User: The target is the UPF0235 protein Ga0061063_1888 from Pseudomonadota: MKTWLAVQDGTLRITLYVQPGARKTELAGEHDGALKIRLAAPPVDGKANAALVLWLAEALGVPRRCVCLVSGERSRNKLLVVDAPITADEVVARLAG

The starting antibody Fv, numbered sequentially along each chain, is: VH: QVQLQESGPGLVKPSETLSLTCTVSGFSEKSLGDHWVRQAPGKGLEWLGVILDDGSTEYNTPFTSRLTISVDTSKNQFSLKLSSVTAADTAVYYCARQITSTIGHWGQGTLVTVSS VL: EIVLTQSPDFQSVTPKEKVTITCRASQSVGRYLHWYQQKPDQSPKLLIKHANQLLSGIPSRFSGSGSGTDFTLTINSLEAEDAATYYCQQNNSDLWTFGQGTKLEIK

Predicted complex (target, then binder):
Amino acid sequence: MKTWLAVQDGTLRITLYVQPGARKTELAGEHDGALKIRLAAPPVDGKANAALVLWLAEALGVPRRCVCLVSGERSRNKLLVVDAPITADEVVARLAG
Amino acid sequence: QVQLQESGPGLVKPSETLSLTCTVSGFSEKSLGDHWVRQAPGKGLEWLGVILDDGSTEYNTPFTSRLTISVDTSKNQFSLKLSSVTAADTAVYYCARQITSTIGHWGQGTLVTVSS
Amino acid sequence: EIVLTQSPDFQSVTPKEKVTITCRASQSVGRYLHWYQQKPDQSPKLLIKHANQLLSGIPSRFSGSGSGTDFTLTINSLEAEDAATYYCQQNNSDLWTFGQGTKLEIK
């Protein structure tokens, strides 16, 4: 099981390390057990967070309403929760495969 | 332990405004949406609407002209106003909090009777 | 609006029997269909989310299946405390809807 992914009560918890201000959004391996992402969004709290949520929803093929930022609003270390009909194996395949 | 509790008048006259408040007590995770659902006596559940974490609202079609849902974060409360009520609005009203994509917490419900 | 139609409306059942309740959506909801239990004078309780994901604390005799328009709630080996009304609910659209309910009584 990946260090950045946990399952709790059918809900997926994804730990991200986010670098805002990139030219394009792309995954960049792992950082201290978190999934590292370079994010094409300005380093302004609300805009970077909104861009991250939308990117993850699209990457996983789930509606935006199924993805929420639970922790790390003002930190590069973010915890996102995905509550959708999608499995941990599918998440790994879409984000790390 | 999060708890939701509905409060407001149990009797409302026809043509007036039904007004309820849901008070959230205890530790609660961030709300993704605060909902109102009602149930007429002997009938099924009817979703009324939601106020989302960004302040936007979505109301069930029959209620779009009569329903207002609002939030007061300083008091940890959200509210329902339903204008121009009739006897058809007699129901148990539930508040509910969405923590994820589904509702995670329900109030106990409060009966509101619309009668002259 | 997505209409959810449950079947049956009412069922009287013997303890330990298997119970099957169906929910049909007027258009596809994918797997964004959820099942609630409501006992008399109580708030609804979420049993199953996303068609088949059983919530923590819910007995394993409950299960769900389906995708698209046709969904099933199954209670394997019914117990007396399962007497309640069961509702399906969809949130595939921003306009949430409930089915009309299925009332189970114990013989």

Reply: All structures and binding effects discussed here are predicted by computation, not measured.

User: What does heavy-chain K30->T do in the first round?

Reply: It ranks about level with the start, which remains the working design. In CDR-H1, K30 only grazes target L69, and threonine has no steady contact, so there seems little to lose here.

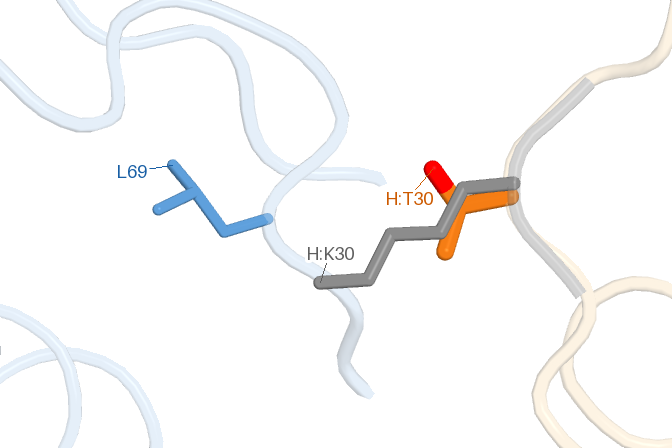
Heavy-chain K30->T is shown near target L69, with the old side chain gray, the new one orange and target residues blue. The close-ups each come from a single predicted structure, whose polar contacts are dashed; the description keeps to bonds found in a majority of the models.

User: And heavy-chain L32->P, in the same loop?

Reply: The ranking hardly moves, so leucine stays. Proline rests against target C68 as leucine does, suggesting that either nonpolar side chain can cover this strand residue.

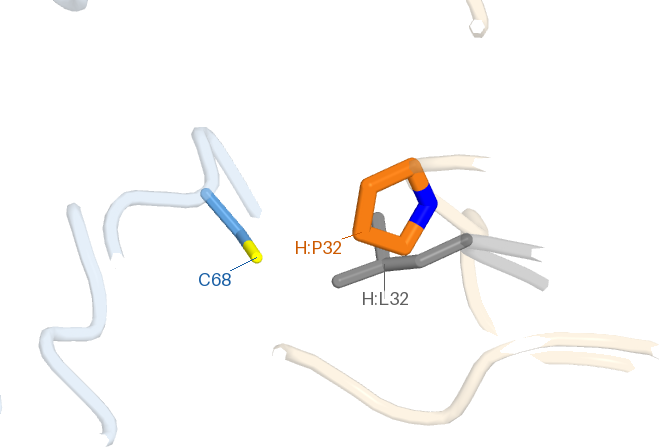
Heavy-chain L32->P is shown beside target C68.

User: What about light-chain H50->V/N92->Q?

Reply: That pair ranks far lower and is dropped. H50 in CDR-L2 lies against target D83, A84 and P85, while the backbone of N92 in CDR-L3 hydrogen-bonds to target R65. The variant cannot be placed reliably, and this round cannot separate the two mutations.

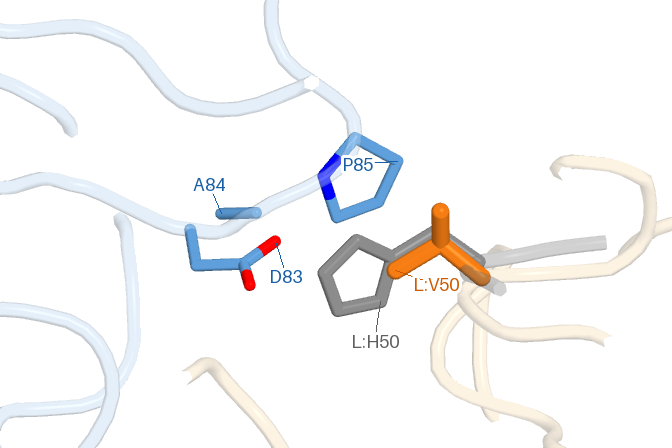
Light-chain H50->V is shown with target D83, A84 and P85.

User: How does heavy-chain S101->A fare?

Reply: It ranks about the same, and serine is kept. In CDR-H3, S101 touches target C66 and hydrogen-bonds to target D83 through both side chain and backbone. Alanine retains only the packing and backbone bond with D83, while light-chain H50 gains a bond to that residue's backbone. The hydroxyl appears dispensable.

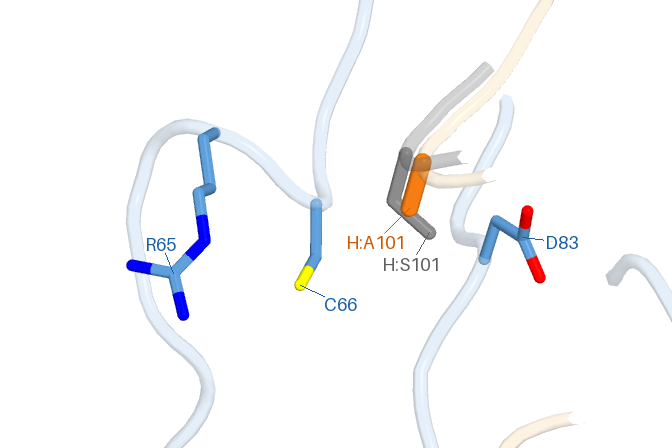
Heavy-chain S101->A is shown with target R65, C66 and D83.

User: What happens with heavy-chain L52->D/T100->I?

Reply: This ranks higher and becomes the working design. In CDR-H3, T100 touches and hydrogen-bonds to target D83; isoleucine gives up that bond but spreads across target C66, C68, V81 and D83. Position 52 in CDR-H2 has no steady contact either way. Covering a largely nonpolar patch is a plausible explanation, though neither mutation is tested alone.

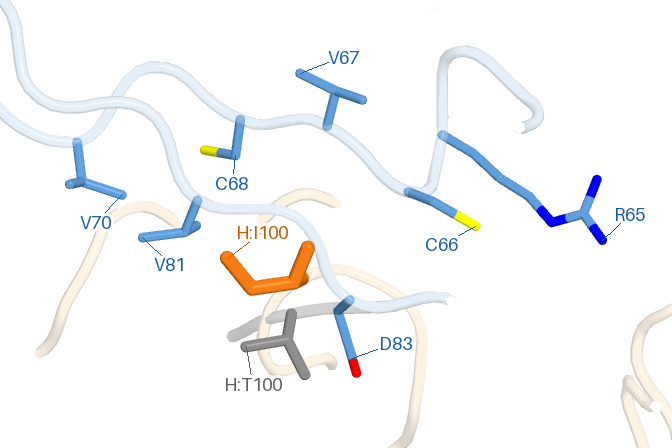
Heavy-chain T100->I is shown with target residues including C66, C68, V81 and D83.

User: What does light-chain H50->V do by itself?

Reply: It ranks far lower than the working design and is discarded. No dependable binding geometry emerges. Short, branched valine probably cannot replace the histidine ring along target D83, A84 and P85, which could also account for the earlier pair's result.

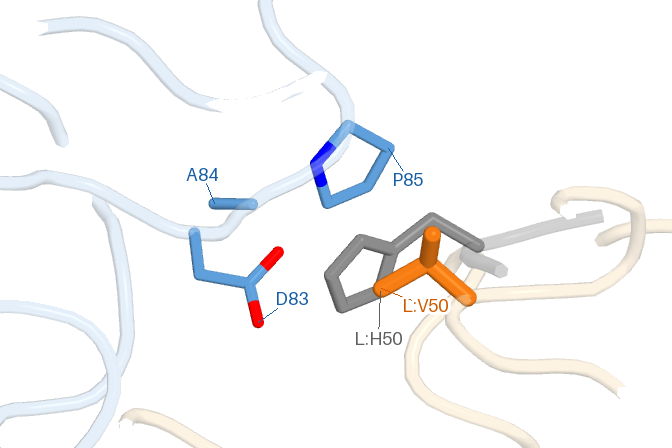
Light-chain H50->V is shown beside target D83, A84 and P85.

User: And heavy-chain E29->D?

Reply: The rank is essentially unchanged, so glutamate stays. This CDR-H1 residue forms a salt bridge with target R13, which the shorter aspartate scarcely reaches. That bridge seems to contribute little.

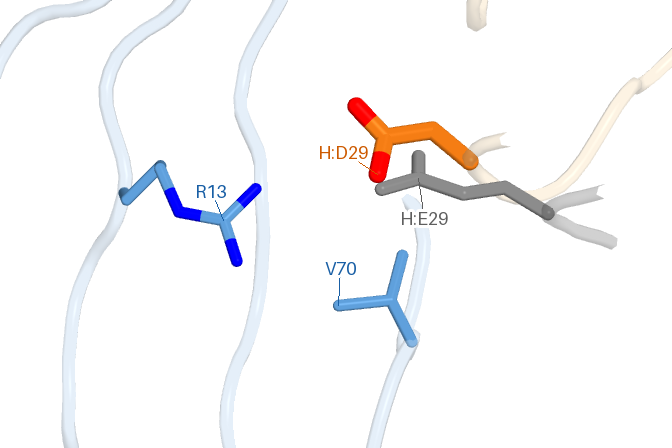
Heavy-chain E29->D is shown with target R13 and V70.

User: How about heavy-chain I100->T/S101->E?

Reply: Together they rank far lower, and neither is kept. The variant has no reliable placement. Restoring threonine presumably sacrifices isoleucine's broad packing, but the starting design accommodates it. Suspicion therefore also falls on glutamate, which would bring bulk and negative charge next to target D83.

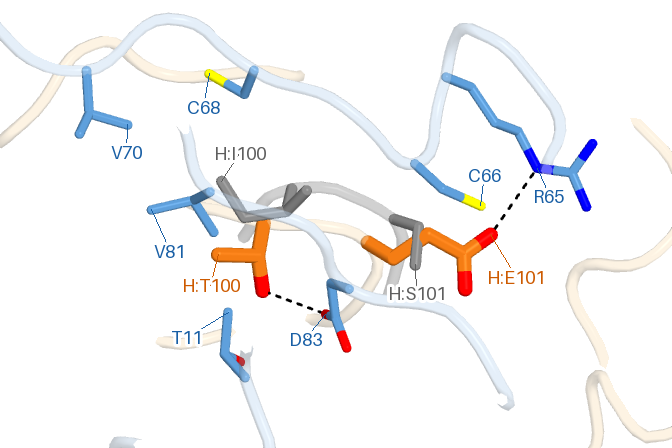
Heavy-chain I100->T/S101->E is shown with target residues including C66, C68, V81 and D83.

User: What comes of light-chain H50->Y/N91->D?

Reply: The design ranks far lower and is set aside. Tyrosine keeps histidine's packing and adds a hydrogen bond to the backbone of target D83. In CDR-L3, aspartate keeps N91's backbone bond to target R65 and adds a salt bridge. Those contacts do not explain the drop. However, heavy-chain I100 loses target C66 and C68, and heavy-chain K30 also loses C68, so the pair may disturb the neighbouring fit.

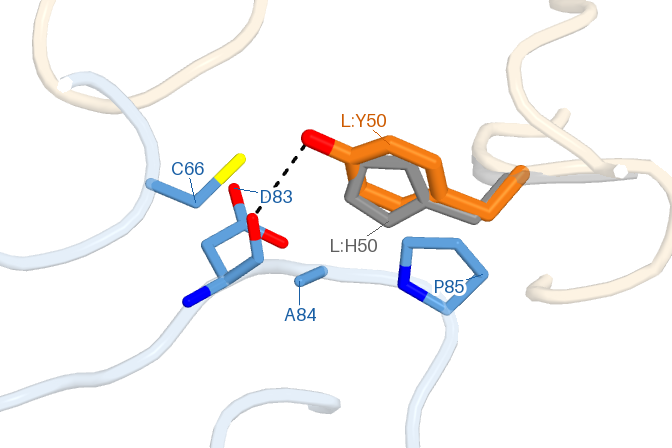
Light-chain H50->Y is shown with target C66, D83, A84 and P85.

User: And heavy-chain S101->P with light-chain Y32->F?

Reply: This combination ranks far lower, leaving the working design as it is. Its position on the target is uncertain. Proline removes the hydroxyl and backbone NH of a residue bonded to target D83, while phenylalanine removes the hydroxyl from a CDR-L1 ring lying against target P63 and P85. Either could be responsible.

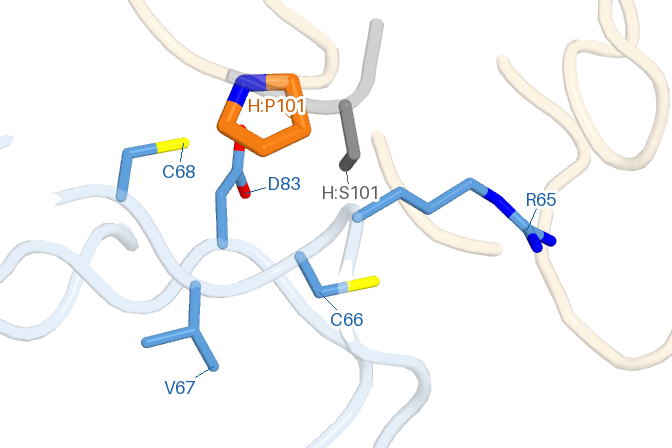
Heavy-chain S101->P is shown with target residues including C66 and D83.

User: What about heavy-chain I100->R with light-chain H50->Y?

Reply: These rank far lower and are not carried forward. The prediction settles on no clear arrangement. Arginine would put a charge on the patch around target C68 and V81 that isoleucine covers, and tyrosine would enlarge the ring beside target P85, but their effects cannot be separated.

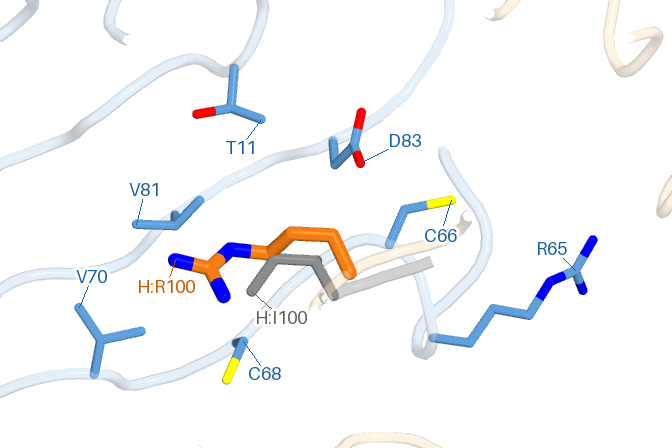
Heavy-chain I100->R is shown with target residues including C66, C68, V81 and D83.

User: How does light-chain K49->H turn out?

Reply: It ranks far lower, so lysine stays. Although a framework residue, K49 forms a salt bridge with target D83, touches G10 and hydrogen-bonds to the backbone of D9. The variant cannot be positioned with confidence. Histidine, shorter and mostly neutral, probably cannot supply that charge pairing.

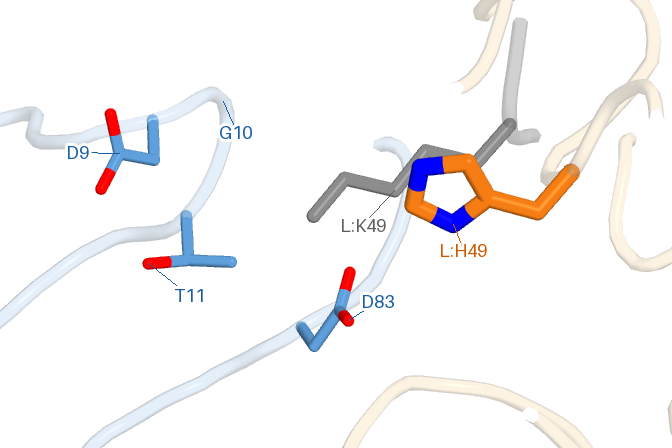
Light-chain K49->H is shown with target D9, G10, T11 and D83.

User: And light-chain H50->K?

Reply: Lysine ranks far lower and is rejected. No trustworthy complex is predicted. A positive charge might seem suited to target D83, but a flexible chain apparently cannot reproduce histidine's compact fit along D83, A84 and P85.

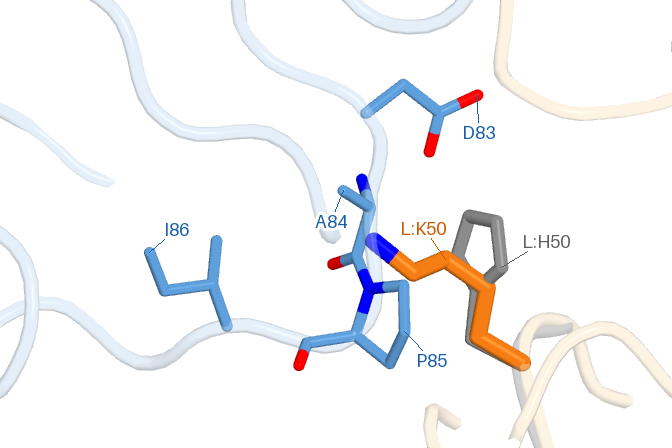
Light-chain H50->K is laid onto the earlier design's pose beside target D83, A84, P85 and I86.

User: What does light-chain Q53->Y do?

Reply: It ranks higher and joins the working design. In CDR-L2, glutamine hydrogen-bonds to the backbone of target A84. Tyrosine instead lies against target D9 and G10 and bonds to the G10 backbone. Its ring probably helps by covering a loop where glycine leaves the main chain accessible.

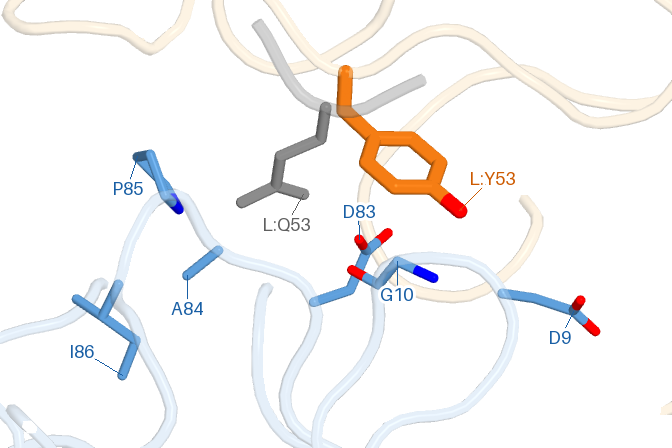
Light-chain Q53->Y is shown with target residues including D9, G10 and A84.

User: How about heavy-chain L32->M?

Reply: Methionine ranks higher and is carried forward. It touches target C68, just as leucine and proline do, so the contacts alone do not explain the gain. Its longer, flexible side chain may fit the cysteine more closely than either.

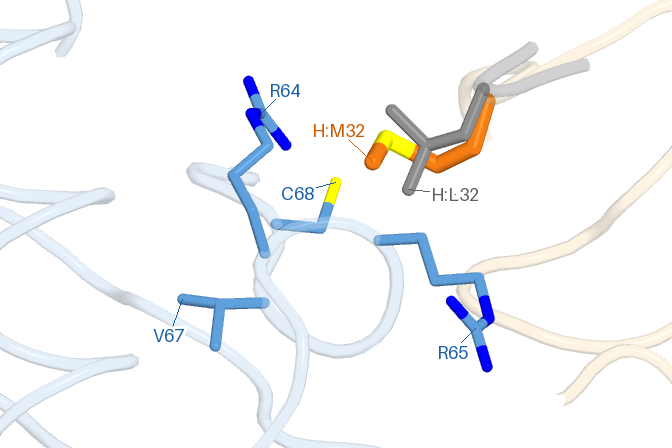
Heavy-chain L32->M is shown with target R64, R65, V67 and C68.

User: What happens with light-chain N91->W?

Reply: The variant ranks lower, and asparagine stays. Tryptophan gains packing against target P63 and C66 but loses the backbone hydrogen bond to target R65. The added bulk apparently does not make up for that bond.

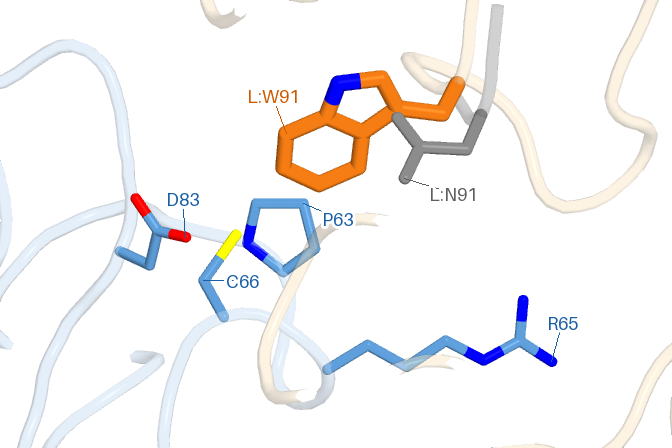
Light-chain N91->W is shown with target P63, R65, C66 and D83.

User: And heavy-chain I99->L with light-chain N91->E?

Reply: This pair ranks lower and is not adopted. Leucine loses I99's faint CDR-H3 contact with target D83, and glutamate loses N91's bond to target R65. That arginine now engages the backbone of heavy-chain M32 and forms a salt bridge with heavy-chain D52. The rearrangement may be less favorable, though neither mutation is isolated.

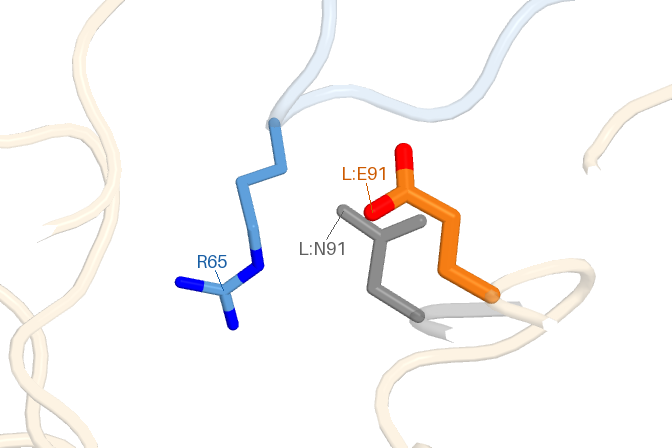
Light-chain N91->E is shown with target R65.

User: Which design is best overall?

Reply: The one carrying heavy-chain L32->M/L52->D/T100->I and light-chain Q53->Y. It ranks far higher than the start and has a confidently predicted interface.

Its sequence is: VH: QVQLQESGPGLVKPSETLSLTCTVSGFSEKSMGDHWVRQAPGKGLEWLGVIDDDGSTEYNTPFTSRLTISVDTSKNQFSLKLSSVTAADTAVYYCARQIISTIGHWGQGTLVTVSS VL: EIVLTQSPDFQSVTPKEKVTITCRASQSVGRYLHWYQQKPDQSPKLLIKHANYLLSGIPSRFSGSGSGTDFTLTINSLEAEDAATYYCQQNNSDLWTFGQGTKLEIK

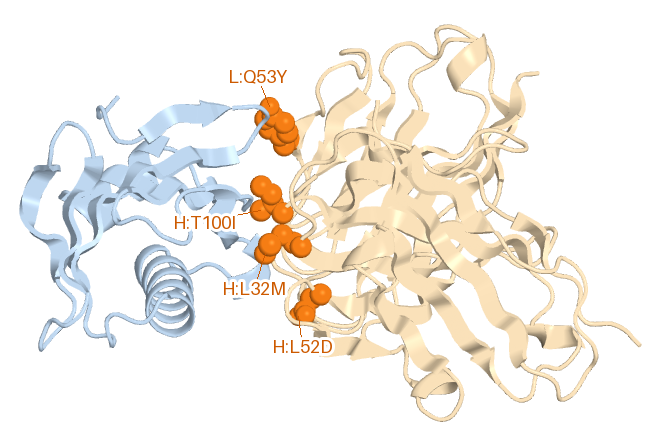
The whole final complex is shown with the target pale blue, the binder pale orange and side chains that differ from the start as orange spheres.

User: What does this target want from a binder?

Reply: The predictions favor a close fit around target D83, with a positive lysine at light-chain 49, a compact histidine ring at light-chain 50, and a small residue, serine or alanine, at heavy-chain 101. Beside that, they favor nonpolar cover for target C68 and V81, from methionine at heavy-chain 32 and probably isoleucine at heavy-chain 100. On the surrounding loops, light-chain Y53 covers target D9 and G10, light-chain Y32 lies against target P63 and P85, and the backbones of light-chain N91 and N92 hold target R65.

They disfavor histidine at light-chain 49, valine or lysine at light-chain 50, and tryptophan at light-chain 91. Paired mutations also cast doubt on tyrosine at light-chain 50, acidic residues at light-chain 91, arginine at heavy-chain 100, and glutamate or proline at heavy-chain 101. An extra salt bridge does not ensure better predicted binding; the favored designs preserve the partners of target D83 and refine the packing around them.